The surface that this nanobody covered on its target, a DUF4351 domain-containing protein from Halarsenatibacter silvermanii, was largely helical, with leucine and phenylalanine side chains lying among acidic ones. Every structure and binding effect described here was computed rather than measured.

Target sequence: MDFEEKLAELGLDEEMDAGVLQTRRRGALDVIKLLLDRRFSEEENKKAEKLLADCSYAELLFVVDRISEIKTLDDLKQLL

Starting nanobody: EVQLVESGGGLVQAGGSLRLSCVASGIPFSRHFHAWYRQPPGNERDWVATIIFRTTKYADSVKGRFTVSRDNAKNTLYLQMNSLEPEDTATYYCWDSKNRIWGQGTLVTVSS

Folding the sequences together gives this model.
Amino acid sequence: MDFEEKLAELGLDEEMDAGVLQTRRRGALDVIKLLLDRRFSEEENKKAEKLLADCSYAELLFVVDRISEIKTLDDLKQLL
Amino acid sequence: EVQLVESGGGLVQAGGSLRLSCVASGIPFSRHFHAWYRQPPGNERDWVATIIFRTTKYADSVKGRFTVSRDNAKNTLYLQMNSLEPEDTATYYCWDSKNRIWGQGTLVTVSS
Repeated sequence: MDFEEKLAELGLDEEMDAGVLQTRRRGALDVIKLLLDRRFSEEENKKAEKLLADCSYAELLFVVDRISEIKTLDDLKQLL
Repeated sequence: EVQLVESGGGLVQAGGSLRLSCVASGIPFSRHFHAWYRQPPGNERDWVATIIFRTTKYADSVKGRFTVSRDNAKNTLYLQMNSLEPEDTATYYCWDSKNRIWGQGTLVTVSS
């Protein structure tokens, strides 16, 4: 099963309510911020935060899966 | 009255092509993450394709024949289906990640 198929199936999981999704979303976002903070300047981190602010849990997992490929803000923009 | 509306289905001969569309009514359309599924008569709903950001992926059975795309300016999801086979006969559904809802479906019938 492809990763992107798994992401769609995760979004279909009726047992995961909105509160659980929001908690997991916050956790994924915090991990991404921690990892990018080591690579990005403060200005780049503010821009990245705006780009990721409206991403769902599944969308953030997509970013996490590719985190090693994101060396610059432009890499993140190209992925999104 | 919030819904996704699929369209573009119909009767087509094997080897033919169809283009399906999906639009949101009464809700914001997701900008990043959508999927197409299909339900053959008397069977369960099967995954067909996913589009997330700039990445597309396809079920092996449709790879090379189907293309998913999204036009954010029109808030529309598309599925281009080429080289259709009788086994592609199904009701096709779009799925929107932001609202986590299904459309009513559009029937595609592929005859020999």

Residues are numbered sequentially along each chain, not by an antibody scheme. Each mutant carried its substitutions on the incumbent, the best design so far, and was compared with it.

## Mutant 1: positions 32, 34 and 57

His32→Lys and His34→Leu in CDR1, with Lys57→Ile in CDR2, were predicted to make binding far worse. His32 had rested against target Glu59 and Lys57 against target Glu4, while His34 had no stable contact. The mutant could not be placed reliably, so contacts could not identify the cause.

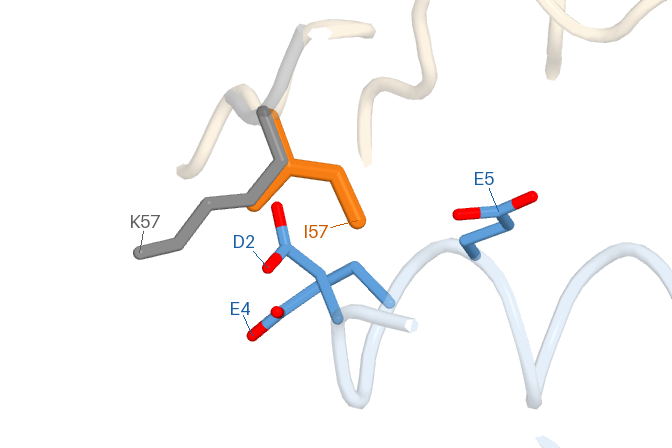
Lys57→Ile overlaid on the earlier pose near target Asp2, Glu4 and Glu5, with the old side chain gray, the new one orange and target residues blue. Each close-up shows one of several predicted models, with close polar atoms joined by dashes; a bond that most other predictions lack is treated as absent in the text.

## Mutant 2: positions 32, 54 and 98

His32→Lys, Arg54→Lys in CDR2 and Lys98→Arg in CDR3 left predicted binding about the same. Lys32 formed a salt bridge to target Asp54, and Arg98 to target Asp54 and Glu59. However, the binder's Lys54 lacked arginine's hydrogen bonds to the target backbone at Gln78 and Leu80. Gains and losses may have cancelled, and the starting design stayed.

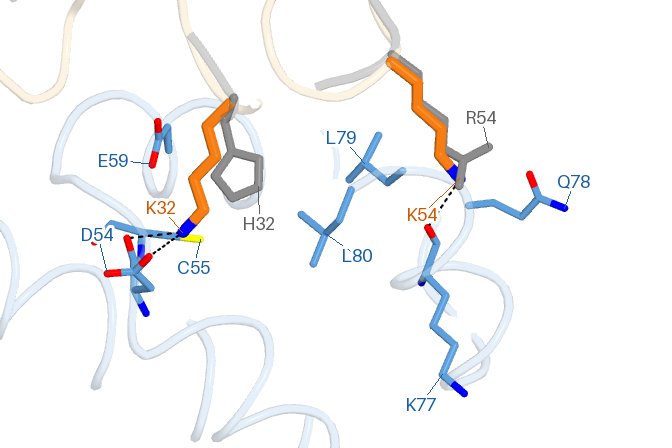
Arg54→Lys and His32→Lys, with target Asp54, Glu59, Gln78 and Leu80.

## Mutant 3: positions 30, 33 and 98

Ser30→Gly and Phe33→Thr in CDR1, plus Lys98→Arg, were expected to hurt. Phe33 had lain against target Leu7, Ala8, Ala58 and Glu59; the smaller threonine hydrogen-bonded to Glu59 but left the others. Gly30 made no lasting contact and Arg98 only grazed target Asp54, so the lost packing may have gone uncompensated.

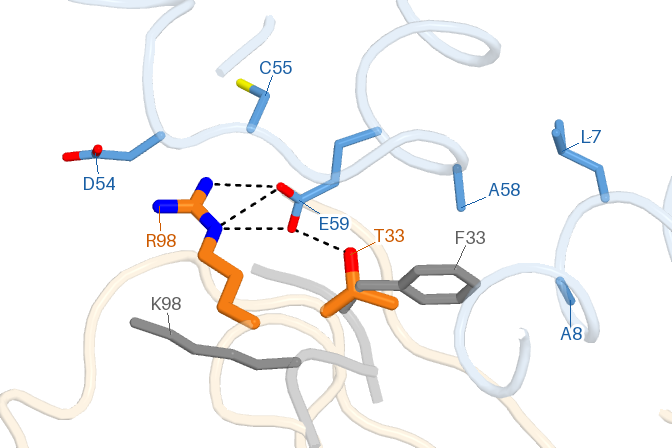
Phe33→Thr and Lys98→Arg, with target Leu7, Ala8, Asp54, Ala58 and Glu59.

## Mutant 4: positions 33, 54 and 57

With Phe33→Thr, Arg54→Lys and Lys57→Ile, the nanobody was predicted to bind far better, and this mutant became the incumbent. The pose shifted. Thr33 hydrogen-bonded to target Glu59, and Ile57 added target Phe3 and Leu7, good partners for a hydrophobic side chain, to the existing Glu4 contact. Lys54 gave up its hydrogen bonds, but framework Tyr37 gained new ones to the target backbone at Leu7, Ala8 and Gly11.

Each substitution had already appeared in a mutant that brought no improvement, suggesting that the benefit came from the combination and its new pose.

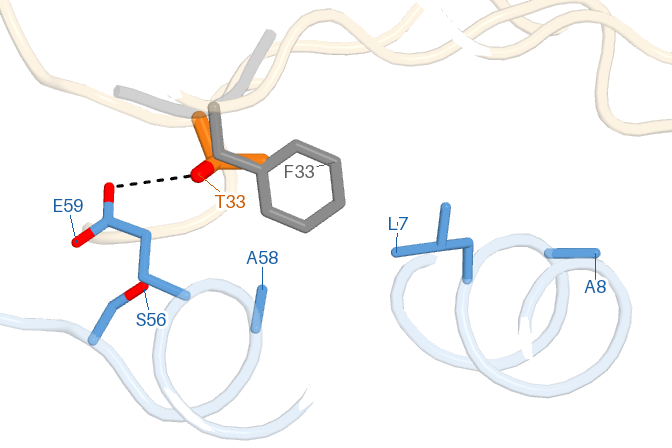
Phe33→Thr, with target Leu7, Ala8, Ala58 and Glu59.

## Mutant 5: positions 33, 53 and 100

Predicted binding was much worse after Thr33→Ser, Phe53→Tyr in CDR2 and Arg100→Ile in CDR3. Phe53 had nestled against target Glu59, Phe62 and Leu80, and Arg100 had hydrogen-bonded to the backbone of target Leu10, which an isoleucine side chain cannot do. Serine could in principle have kept Thr33's hydrogen bond, but no dependable pose emerged to show it.

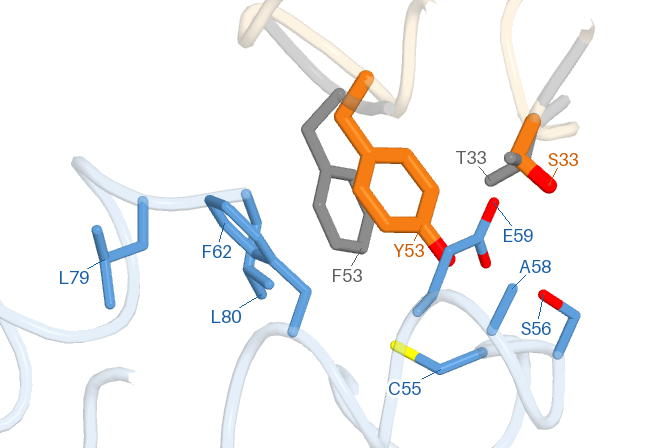
Phe53→Tyr and Thr33→Ser overlaid on the earlier pose, with target Glu59, Phe62 and Leu80.

## Mutant 6: positions 50, 53 and 58

Three CDR2 substitutions, Thr50→Tyr, Phe53→Ile and Tyr58→Lys, were expected to hurt greatly. Thr50 had sat against target Leu7, while Tyr58 only brushed target Glu4. The mutant's placement was uncertain, though crowding at position 50 or loss of the ring beside target Phe62 could have contributed.

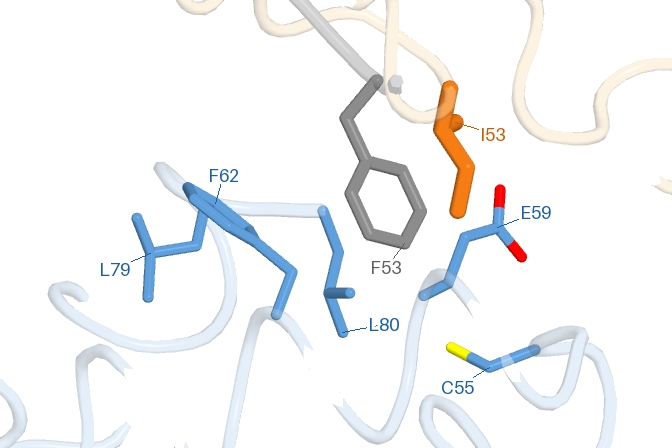
Phe53→Ile, with target Glu59, Phe62, Leu79 and Leu80.

## Mutant 7: positions 31, 54 and 100

The mutant carrying Arg31→Gln in CDR1, Lys54→Glu and Arg100→Phe was predicted to bind worse. Phe100 reached target Met16 and Leu21 but lost the hydrogen bond to the Leu10 backbone. Positions 31 and 54 had little contact before or after, yet all three substitutions removed positive charge, a probable drawback against an acidic surface.

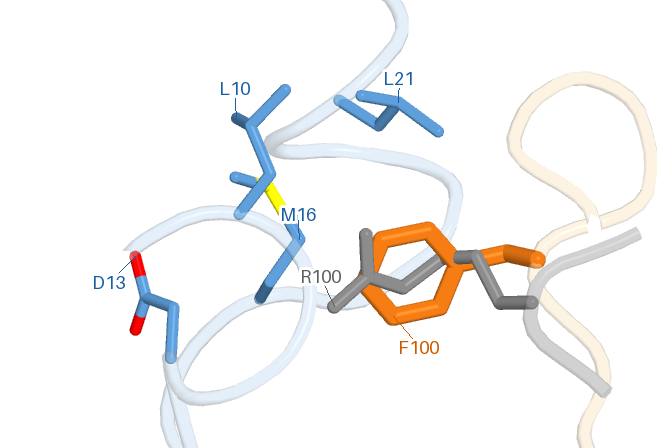
Arg100→Phe, with target Leu10, Asp13, Met16 and Leu21.

## Mutant 8: positions 32, 97 and 98

His32→Lys, Ser97→Tyr in CDR3 and Lys98→Arg were expected to help, and all three passed into a new incumbent. Ser97 had only skimmed target Ala58, whereas tyrosine packed against target Leu7, Leu10 and Ala58 and hydrogen-bonded to the Leu7 backbone. Unlike the unengaged lysine, Arg98 formed a salt bridge to target Glu59, hydrogen-bonded to the Asp54 backbone and touched Ser56.

Lys32 remained marginal, so the CDR3 pair was the likelier source of the gain, although neither was tested alone.

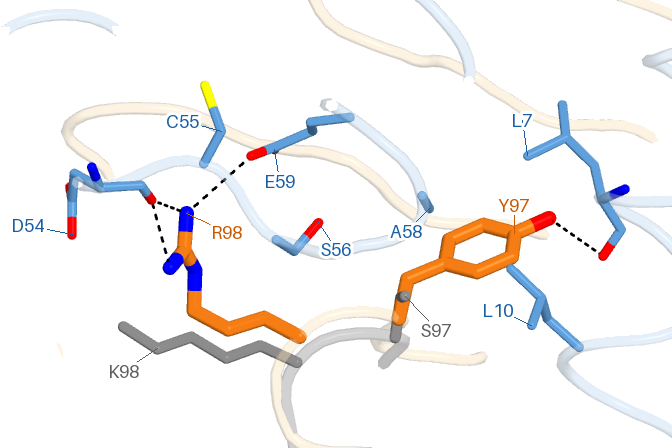
Ser97→Tyr and Lys98→Arg, with target Leu7, Leu10, Asp54, Ala58 and Glu59.

## Mutant 9: positions 30, 97 and 98

Ser30→Arg, Tyr97→Thr and Arg98→Met gave worse predicted binding. Thr97 kept none of tyrosine's contacts. Uncharged Met98 still touched target Ser56 but lost the salt bridge and hydrogen bond, and Arg30 found no partner. A new salt bridge from binder Lys63 to target Glu4 apparently could not make up the difference.

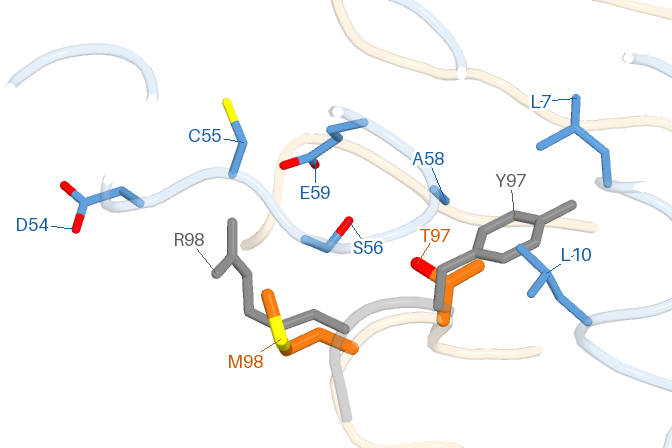
Arg98→Met and Tyr97→Thr, with target Leu7, Leu10, Asp54, Ser56 and Glu59.

## Mutant 10: positions 53, 55 and 97

Combining Phe53→Ile, Thr55→Ala in CDR2 and Tyr97→Asn was expected to hurt badly. Phe53 and Thr55 had both leaned on target Phe62, and Tyr97 on target Leu7 and Leu10. No reliable complex emerged, perhaps because smaller side chains left both hydrophobic patches poorly covered.

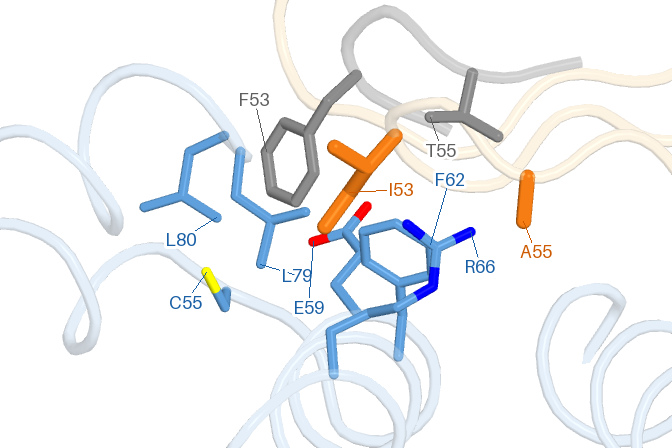
Phe53→Ile and Thr55→Ala, with target Glu59, Phe62, Leu79 and Leu80.

## Mutant 11: positions 58, 97 and 100

After Tyr58→Gln, Tyr97→Phe and Arg100→Lys, the nanobody was predicted to bind worse. Phe97, lacking the hydroxyl, retained target Leu10 and Ala58 but lost Leu7 and its hydrogen bond. Lys100 bonded to the target backbone at Met16, where arginine had bonded at Leu10 and Asp13. Position 58 stayed peripheral. Keeping the ring and the charge seemed insufficient without the original hydrogen bonds.

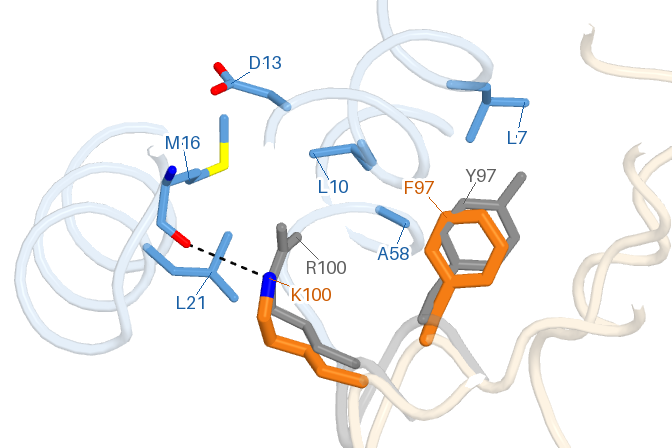
Arg100→Lys and Tyr97→Phe, with target Leu7, Leu10, Asp13, Met16 and Ala58.

## Mutant 12: positions 53, 54 and 98

Phe53→Trp, Lys54→Phe and Arg98→Trp were predicted to worsen binding sharply. The mutant had no trustworthy pose. Tryptophan could not have supplied Arg98's salt bridge to target Glu59, and larger rings in CDR2 may have fitted poorly beside target Leu79 and Leu80.

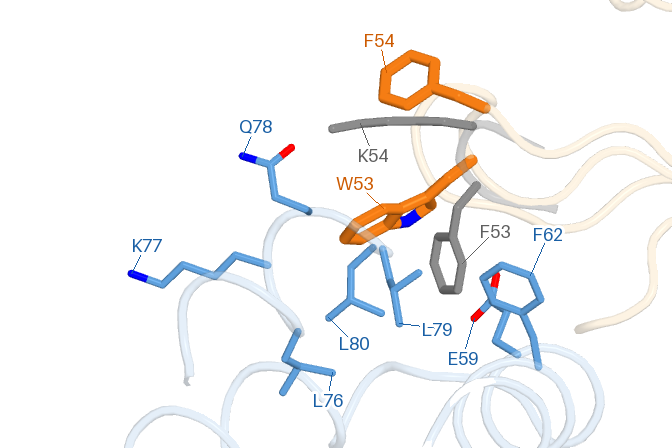
Phe53→Trp and Lys54→Phe overlaid on the earlier pose, with target Phe62, Gln78, Leu79 and Leu80.

## Mutant 13: positions 30, 33 and 97

Far worse binding was predicted for Ser30→Gly, Thr33→Arg and Tyr97→His. Ser30 had no stable contact to lose. Arginine might seem a natural partner for target Glu59, but it is much longer than threonine, and histidine is shorter and more polar than tyrosine. Without a credible pose, these remained only possible explanations.

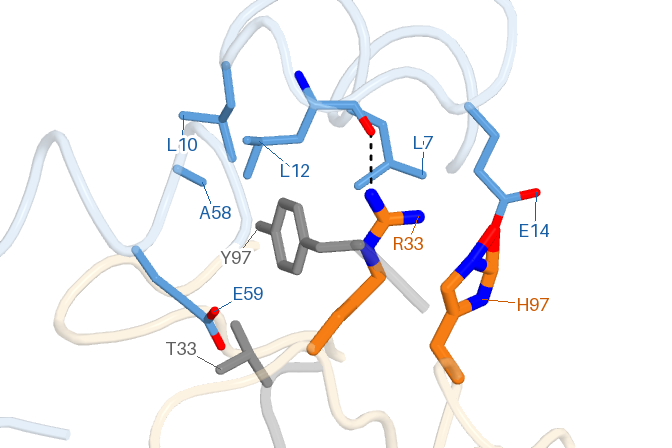
Thr33→Arg and Tyr97→His, with target Leu7, Leu10, Ala58 and Glu59.

## Mutant 14: positions 52, 53 and 57

In CDR2, Ile52→Leu, Phe53→Lys and Ile57→Phe were expected to hurt severely. Ile52 and Phe53 had shared target Glu59 and Phe62, while Ile57 covered target Phe3 and Glu4. The binding mode became uncertain, possibly because the set put a charge beside hydrophobic residues and reshaped two other contacts.

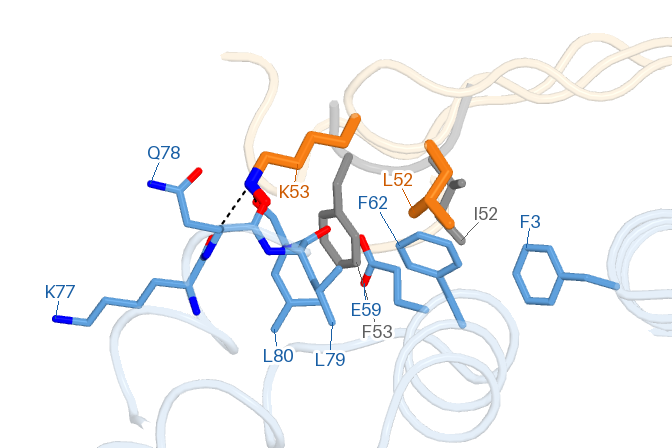
Phe53→Lys and Ile52→Leu, with target Glu59, Phe62, Leu79 and Leu80.

## Mutant 15: positions 53, 55 and 97

The mutant with Phe53→Tyr, Thr55→Trp and Tyr97→Ser was predicted to bind far worse. It added bulk at two positions touching target Phe62 and removed the ring that had covered target Leu7 and Leu10. Either could have mattered, but the pose was too doubtful to tell.

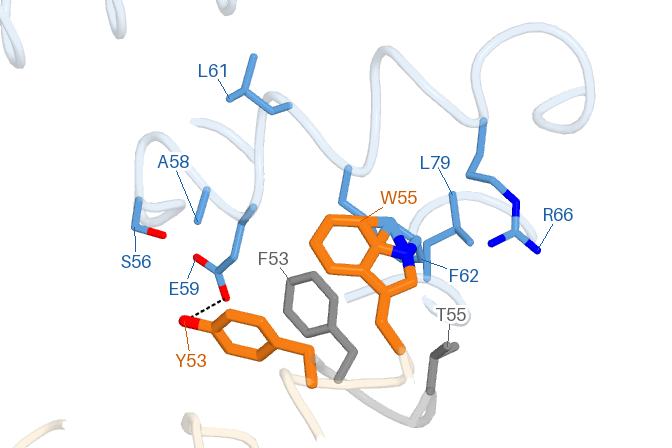
Phe53→Tyr and Thr55→Trp, with target Glu59, Phe62, Arg66 and Leu79.

## Mutant 16: positions 30, 97 and 100

Ser30→Gly, Tyr97→Leu and Arg100→Pro were expected to hurt greatly. Gly30 stayed clear of the target. Leu97 met target Ser56 and Glu59 instead of Leu7, Leu10 and Ala58, Pro100 lost all of arginine's contacts, and binder Tyr37 lost its hydrogen bond to target Leu7. Together these changes probably loosened the hold on that end of the target.

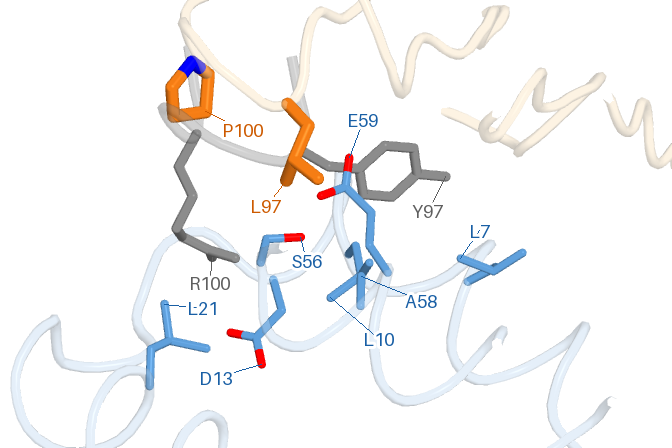
Tyr97→Leu and Arg100→Pro, with target Leu7, Leu10, Asp13, Leu21, Ser56 and Glu59.

## What the predictions favored

Mutant 8 was the best design, carrying His32→Lys, Phe33→Thr, Arg54→Lys, Lys57→Ile, Ser97→Tyr and Lys98→Arg. It was predicted to bind far better than the start, with moderate confidence in the modelled interface.

Final nanobody: EVQLVESGGGLVQAGGSLRLSCVASGIPFSRKTHAWYRQPPGNERDWVATIIFKTTIYADSVKGRFTVSRDNAKNTLYLQMNSLEPEDTATYYCWDYRNRIWGQGTLVTVSS

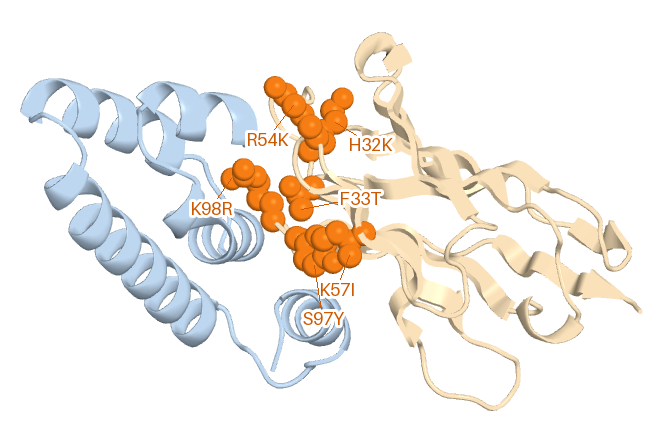
The final complex, with the target pale blue, the binder pale orange and side chains differing from the start as orange spheres.

Along target residues 3 to 21, the predictions favored hydrophobic cover combined with hydrogen bonds to the backbone. Binder Tyr37, Tyr97 and Arg100 supplied both, supported by Ile57 and Trp95. At target Glu59, they favored a small hydrogen-bonding threonine at position 33, given the shifted pose, and an arginine at 98. Around target Phe62, they favored keeping Ile52, Phe53 and Thr55.

They argued against removing positive charge and against replacing Phe53, Tyr97 or Arg100, even with close relatives. Every mutant that changed Phe53 lacked a reliable pose, and every replacement of Tyr97 or Arg100 came with worse predicted binding. Since substitutions always came in threes, these preferences were inferred from recurring patterns rather than shown for any single residue.